The starting design was a 122-residue nanobody (VHH) that sat against the strands and adjoining loops of its target, a YmaF family protein from Eubacteriales. All structures and changes in binding described here were predicted by computation, not measured.

Target sequence: MNEDIKKPCHPKQHVHEVTGSVKIAGCCEYAHNHRFATVSSEAIPCDGTHVHEVKFQTDSCNGHTHEFCGTSSPAIDVGCGKHVHLIKGCTSMDAGHKHDFIVATLIENPVCD

Starting nanobody: QVQLQESGGGSVQPGGSLTLSCAASGYISRNTIFGWFRQAPGKENEGVAAISVRTGSTTYADSVKGRFTISRDNAKDTVYLRMNSLKPEDTAIYYCASVDLDYEYRDAAAYWGQGTQVTVSS

The two are predicted to dock like this:
Amino acid sequence: MNEDIKKPCHPKQHVHEVTGSVKIAGCCEYAHNHRFATVSSEAIPCDGTHVHEVKFQTDSCNGHTHEFCGTSSPAIDVGCGKHVHLIKGCTSMDAGHKHDFIVATLIENPVCD
Amino acid sequence: QVQLQESGGGSVQPGGSLTLSCAASGYISRNTIFGWFRQAPGKENEGVAAISVRTGSTTYADSVKGRFTISRDNAKDTVYLRMNSLKPEDTAIYYCASVDLDYEYRDAAAYWGQGTQVTVSS
Repeated sequence: MNEDIKKPCHPKQHVHEVTGSVKIAGCCEYAHNHRFATVSSEAIPCDGTHVHEVKFQTDSCNGHTHEFCGTSSPAIDVGCGKHVHLIKGCTSMDAGHKHDFIVATLIENPVCD
Repeated sequence: QVQLQESGGGSVQPGGSLTLSCAASGYISRNTIFGWFRQAPGKENEGVAAISVRTGSTTYADSVKGRFTISRDNAKDTVYLRMNSLKPEDTAIYYCASVDLDYEYRDAAAYWGQGTQVTVSS
């Protein structure tokens, strides 16, 4: 077969919106959580799939915020050619504590014509 | 509300096998993703395997491909992680998690259990 046909560039890179809340931390009247909304890095290929870097700063609560930087799960197919990623993590230590969280990204929705 | 309870952890020698179970109770929508995560002391959480309820599609971290298998019993809302050829670096607390992709407010759509310890020692 003829393998000389030049292919166009690979499909556009994509990102995912990542929104959610961290779990409650603190005791009694100091119990609180934070919200986050960010967009992942572009896809990072690995072993027949890909991951994304996710980083965010939470909203402010009780005069402080938290940060997170980490790597998502590999892509999880959810039908109709769409996929998501999961992230489970723990925020930075700020104001003497951290928050745990788990979130699924929104599906990838690249700008395509 | 979803409650998840992991079981099946324990100690095993390298090369051994374990199967973890995760019993889910509460409303499980068809757009739920179940996943297994693990965390070793001093390490970040690692997503090990995941399964889509809607499609049955599975995914695995590179570190466990070919050794671990995630599966789900549709009738009982139980998710399993069969772990073969275990290595000392698989030692961690394993958490079962669920995320419902239908939920408009994501902080009420994600759950995980208390974890189960897996120890692989020489």

Residues are numbered sequentially along each chain, without an antibody numbering scheme. The binder's Ile33, Phe37, Ala50 and Val99 together covered a hydrophobic surface that included target Ile76, Leu86 and Ile102. Its framework residues Asn45, Tyr95 and Trp112 gathered around target Lys88, while its CDR2 loop hydrogen-bonded to the backbone of target Ala75, Asp77 and Val78. Each variant was made from, and compared with, the best design at that point, called the baseline.

## Variant 1: S52V

The S52V variant of the binder was predicted to gain affinity. In CDR2, Ser52 had only grazed target Asp77, whereas valine lightly touched Ile76 and Val78 as well. Binder Thr59 also settled against target Pro74. A small nonpolar side chain probably suited these hydrophobic neighbours better than a hydroxyl did. S52V was carried forward.

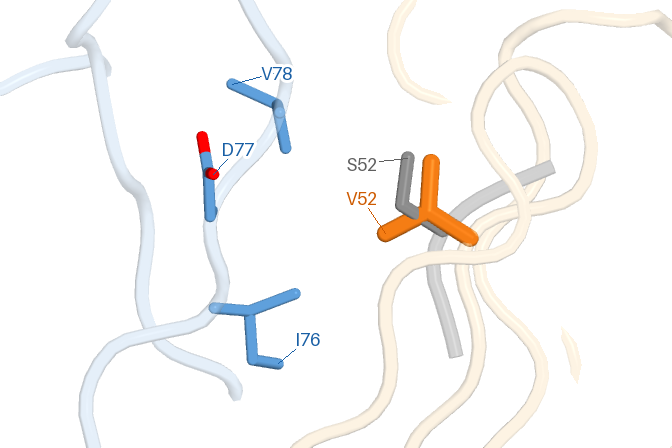
S52V is shown beside target Ile76, Asp77 and Val78, with the old side chain gray, the new one orange and target residues blue. Each close-up shows one of several predicted models, with close polar atoms joined by dashes; the text follows the consensus of the predictions, so the two can differ.

## Variant 2: T55Y

Following T55Y, the binder was expected to bind about as strongly as before. Thr55 in CDR2 had brushed target Asp77 and Val78, and the larger tyrosine lay against Val78 and Gly79. Binder Ser57 gained a hydrogen bond to the backbone of target Asp77, but binder Arg54 lost its bond to that of Val78. These changes may have cancelled out, and the baseline stood.

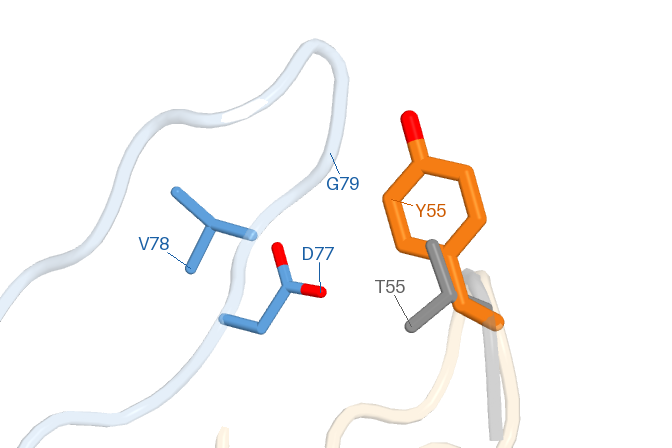
T55Y is shown with target Asp77, Val78 and Gly79.

## Variant 3: V52R+R54K+D107T

V52R+R54K+D107T greatly weakened predicted affinity for the target. No reliable binding arrangement emerged, so only the old contacts offer clues. Arginine put a long, charged side chain where valine had sat near target Ile76 and Val78. Also replaced were Arg54, which had bonded to the target backbone, and CDR3's Asp107, which had touched target Ser21 and hydrogen-bonded to Asn33. Any of these could have contributed, and none was kept.

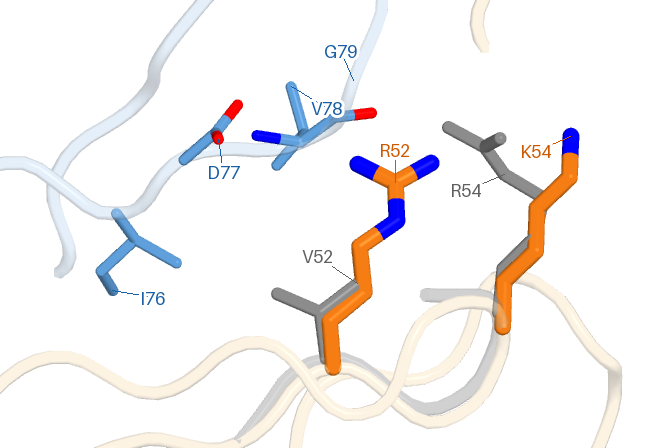
V52R and R54K are laid onto the baseline pose beside target Ile76, Asp77, Val78 and Gly79.

## Variant 4: A50R+T55N+Y111N

The A50R+T55N+Y111N variant was modelled as a far worse binder than the baseline. It could not be placed on the target with confidence and was dropped. Ala50 in CDR2 had rested on target Ile76, while binder Thr55 and Tyr111 had made only glancing contacts. Burying a charge against a hydrophobic surface is costly, which makes the arginine a plausible cause, although it was not tested alone here.

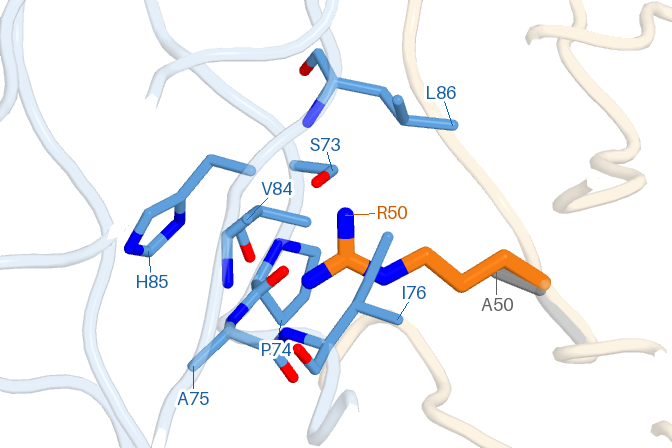
A50R is laid onto the baseline pose among target residues including Ser73, Ile76 and Leu86.

## Variant 5: T59N

The T59N variant lost predicted affinity and was set aside. Thr59 in CDR2 had leaned on target Pro74 and Ile76 and hydrogen-bonded to the backbone of Ala75. Asparagine retained only the Ile76 contact. Threonine offers a methyl for packing right beside a hydroxyl for bonding, and in this setting asparagine apparently could not match that pairing.

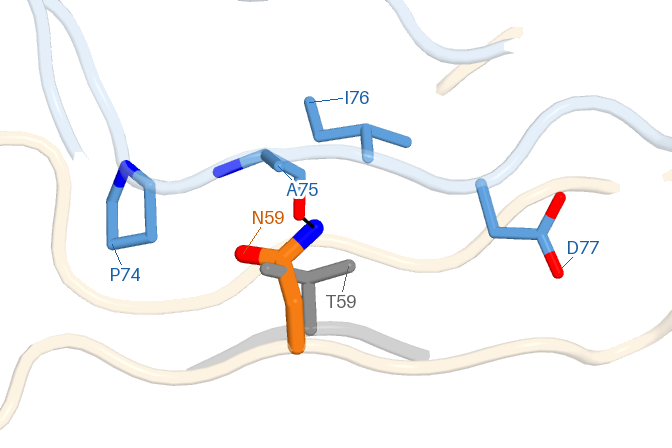
T59N is shown with target Pro74, Ala75, Ile76 and Asp77.

## Variant 6: S57G

Following S57G, computed binding was about as strong as before. Ser57 in CDR2 had only just reached target Asp77, and glycine made no lasting contact. The serine side chain therefore seemed to contribute little to this baseline, which remained in place.

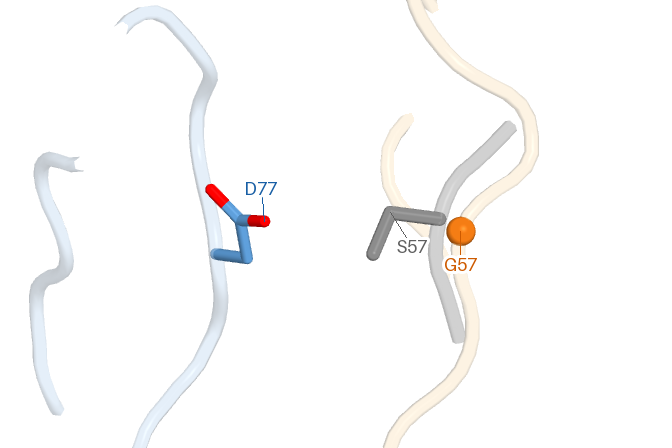
S57G is shown with target Asp77.

## Variant 7: I33F+V52L+A110D

I33F+V52L+A110D sharply weakened predicted affinity. The variant had no dependable placement on the target and was discarded. Ile33 in CDR1 had fitted against target Ile76 and Leu86, and binder Val52 had also bordered Ile76, so enlarging both may have crowded that surface. In CDR3, aspartate put a charge where Ala110 had met target Ile102. These effects could not be separated.

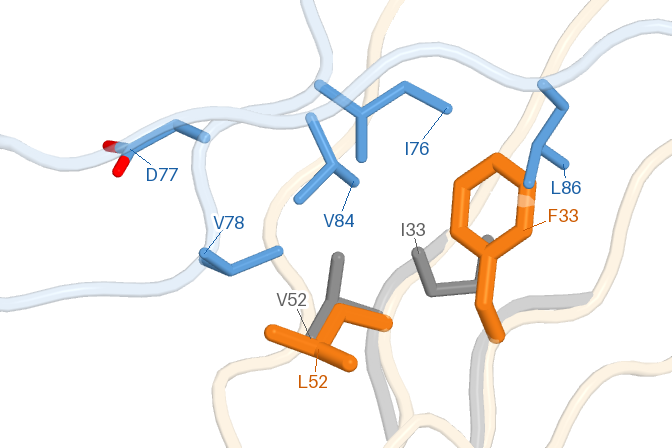
I33F and V52L are laid onto the baseline pose near target Ile76, Asp77, Val78, Val84 and Leu86.

## Variant 8: A110I

The A110I variant was predicted to be a much worse binder than the baseline. Isoleucine preserved alanine's contact with target Ile102, but the hydrogen bond from this position's backbone to target Lys23 disappeared. Isoleucine branches at its beta carbon, next to the main chain, and may have forced CDR3 into a less suitable shape. Alanine was retained.

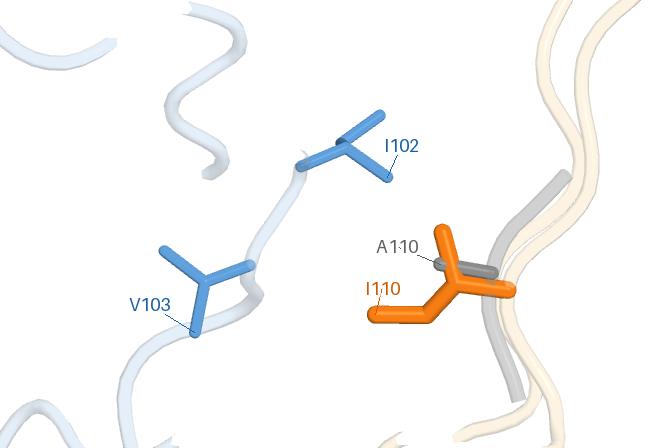
A110I is shown with target Ile102 and Val103.

## Variant 9: S57H+A97I+A110D

The S57H+A97I+A110D variant roughly kept its predicted affinity. His57 made fuller contact with target Asp77, and Ile97 in CDR3 pressed against target Lys88 and Ile102, where alanine had only skimmed Ile102. Asp110, however, gave up both the bond to target Lys23 and the packing on Ile102. Binder Phe37 also left Ile102, and Thr59 lost its hold on target Pro74 and Ala75.

Gains may have balanced losses, and the baseline did not change. Losing the Lys23 bond evidently need not bring a large net penalty.

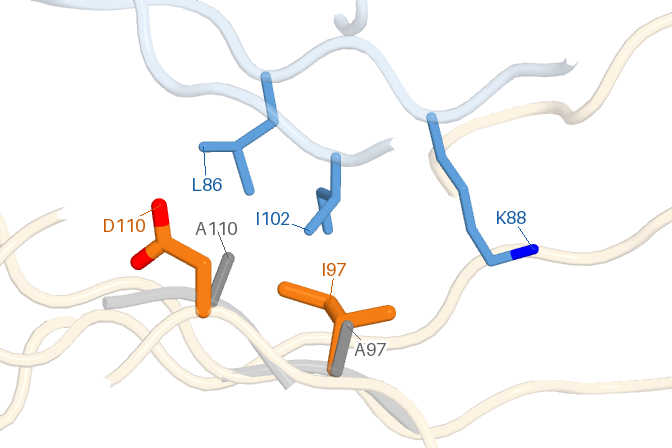
A110D and A97I are shown with target Leu86, Lys88 and Ile102.

## Variant 10: A50F

Following A50F, the binder was predicted to bind the target more strongly. Alanine had reached only target Ile76, whereas the phenylalanine ring extended to Ser73 and Leu86 too. It probably filled space that the methyl group had left open, shielding more hydrophobic surface from water. The baseline became S52V+A50F.

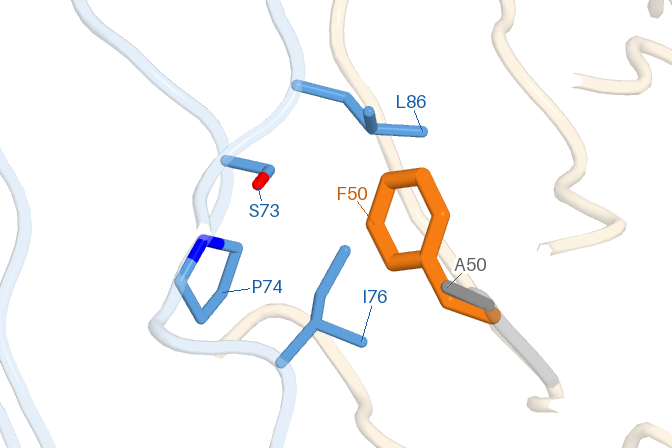
A50F is shown with target Ser73, Pro74, Ile76 and Leu86.

## Variant 11: R106G

R106G left computed affinity essentially as it was. The binder's Arg106, in CDR3, had made a faint contact with target Leu106, and glycine made a similarly faint one with target Ser21. That so large a side chain could go with little effect suggests it was peripheral. The substitution was not adopted.

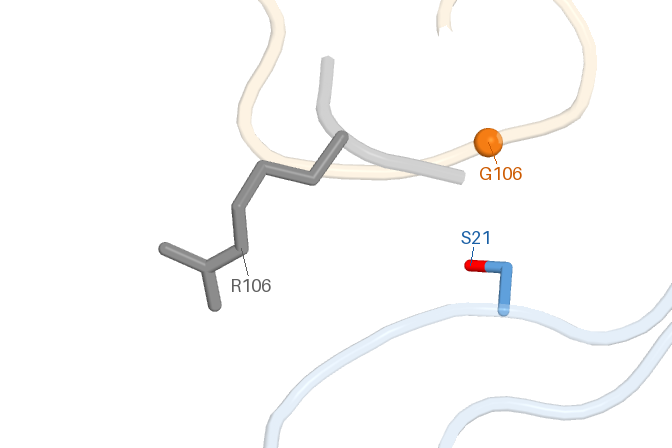
R106G is shown near target Ser21, with the old binder laid onto the new pose.

## Variant 12: F50I

The F50I variant was modelled as a far poorer binder than the baseline. Isoleucine held on to target Ile76 but no longer reached Ser73 or Leu86. Elsewhere, binder Thr59 lost its packing against target Ile76, as did binder Asp107 against target Ser21. Hydrophobicity alone seemed insufficient at position 50, where the ring's reach and flat shape probably mattered. Phe50 stayed.

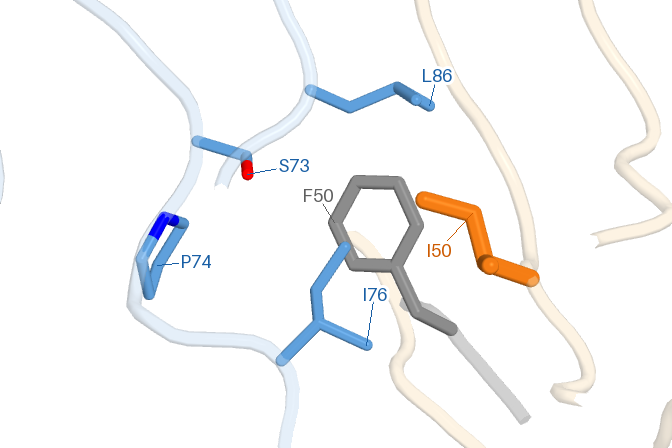
F50I is shown with target Ser73, Pro74, Ile76 and Leu86.

## Variant 13: A110L

The A110L variant was expected to keep about the same affinity. Leucine preserved both the backbone bond to target Lys23 and the contact with Ile102, and binder Arg106 came to rest on target Thr19. Leucine branches farther from the main chain than isoleucine, which may explain the contrast with A110I, although the two were tried on different baselines. It was not carried forward.

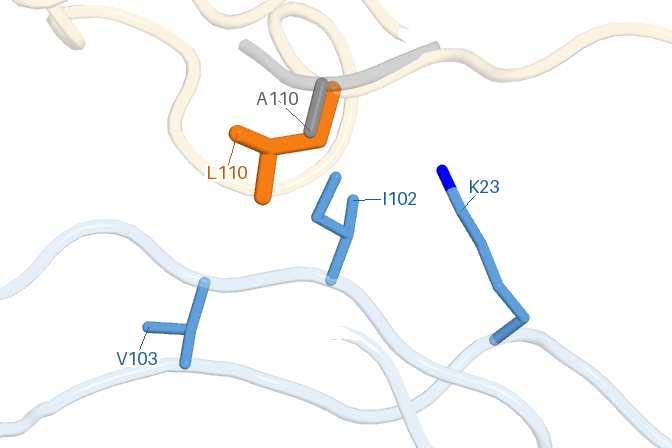
A110L is shown with target Lys23, Ile102 and Val103.

## Variant 14: T55Y+T59N+A110G

Following T55Y+T59N+A110G, predicted binding was stronger. Tyr55 again lay against target Val78 and Gly79, and binder Arg54 again lost its bond to Val78. Asn59 now hydrogen-bonded to the backbone of target Ala75 and Asp77 and to the Asp77 side chain, while touching Ala75 and Ile76. Gly110 kept the backbone bond to target Lys23 but left Ile102. Binder Phe50 and Ala61 took up contact with target Pro74, which Thr59 had previously covered.

All three substitutions entered the baseline, and none can be credited individually. Before Phe50 was present, T55Y alone had been neutral and T59N alone unfavourable, while A110G was never tried singly. The new surroundings may have positioned the asparagine amide, which can both donate and accept hydrogen bonds, to reach partners it had missed before.

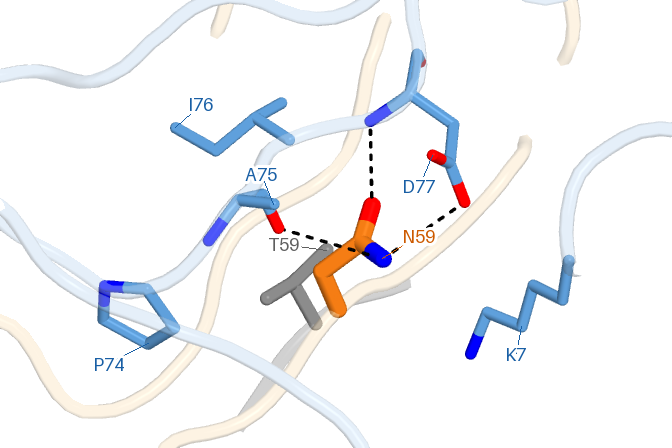
T59N is shown with target Lys7, Pro74, Ala75, Ile76 and Asp77.

## Variant 15: F50R

F50R severely weakened predicted affinity. The ring had covered target Ser73, Pro74, Ile76 and Leu86, and with arginine no trustworthy complex was obtained. Arginine has ample length, but its charged tip would probably have to shed water on a largely nonpolar patch. This single substitution supported the suspicion raised by variant 4, and Phe50 was kept.

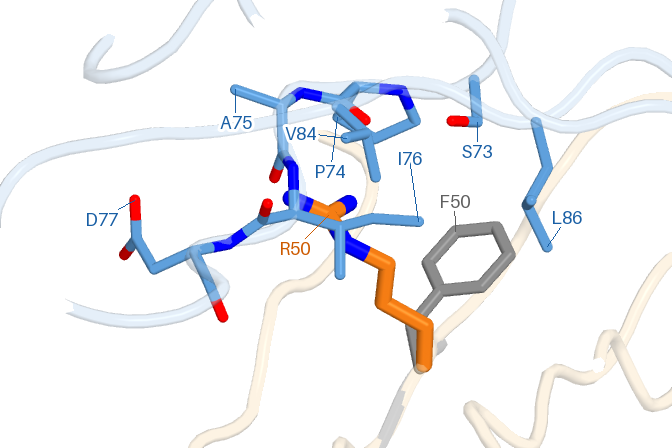
F50R is laid onto the baseline pose among target residues including Ser73, Pro74, Ile76 and Leu86.

## Variant 16: Y105L

The Y105L variant was computed to be about as good a binder as the baseline. Neither tyrosine nor leucine at this CDR3 position made persistent contact with the target, so the aromatic ring probably had little direct role in binding. The baseline was unchanged.

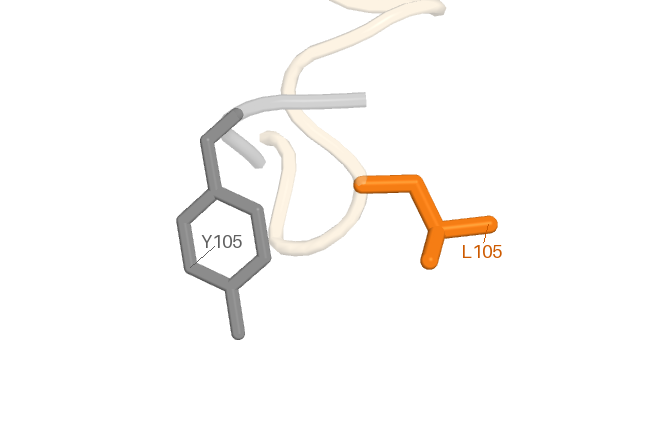
Y105L is shown with the old binder laid onto the new pose and no target residue near enough to draw.

## Variant 17: Y105H

The Y105H variant kept roughly the same predicted affinity. The smaller, polar histidine ring likewise found no steady partner on the target. Binder Arg106 gained a contact with target Thr19, but as in variant 13 this came with no evident benefit. Tyr105 remained.

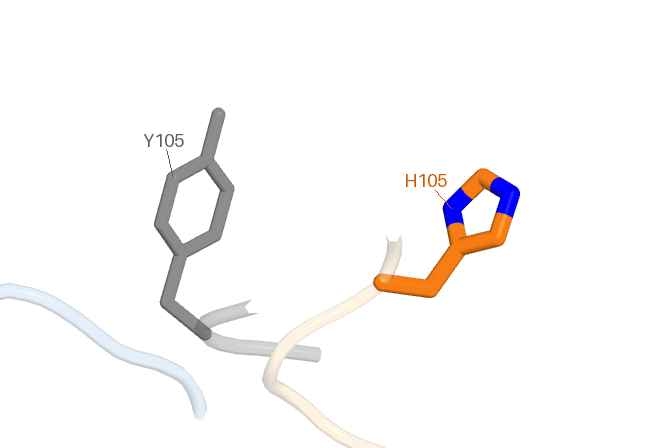
Y105H is shown with the old binder laid onto the new pose and no target residue within drawing range.

## The best design and what the target favors

The best design overall was variant 14, carrying A50F+S52V+T55Y+T59N+A110G. It was predicted to bind far better than the starting nanobody, and its interface was modelled with confidence.

Final sequence: QVQLQESGGGSVQPGGSLTLSCAASGYISRNTIFGWFRQAPGKENEGVAFIVVRYGSTNYADSVKGRFTISRDNAKDTVYLRMNSLKPEDTAIYYCASVDLDYEYRDAAGYWGQGTQVTVSS

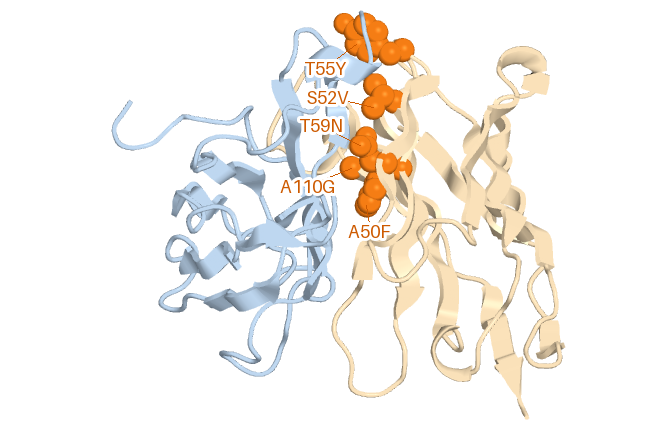
The final complex is shown with the target pale blue, the binder pale orange and the side chains that differ from the start as orange spheres.

The predictions favor a binder that closely covers target Ile76, Leu86 and Ile102 with hydrophobic side chains. Phenylalanine was the best residue tried at binder position 50, and a small nonpolar valine helped at 52. Binder Ile33, Phe37, Val99 and Trp112 completed this cover, with Asn45 and Tyr95 against target Lys88, although their importance is inferred from contacts because none was substituted alone.

Around that core, the predictions favor hydrogen bonds from CDR2 to target Ala75 and Asp77. Binder Asn59 supplied these in the company of Phe50, Tyr55 and Gly110, so those residues are best kept as a set. Position 110 appears to suit residues that let its backbone reach target Lys23, as alanine, leucine and glycine did. Binder positions 57, 105 and 106 tolerated the substitutions tried.

The predictions argue against arginine or isoleucine at binder position 50, isoleucine at 110, and asparagine at 59 without its companions. Charge at 52 and extra bulk at 33 and 52 also look risky, though that evidence came only from combined substitutions.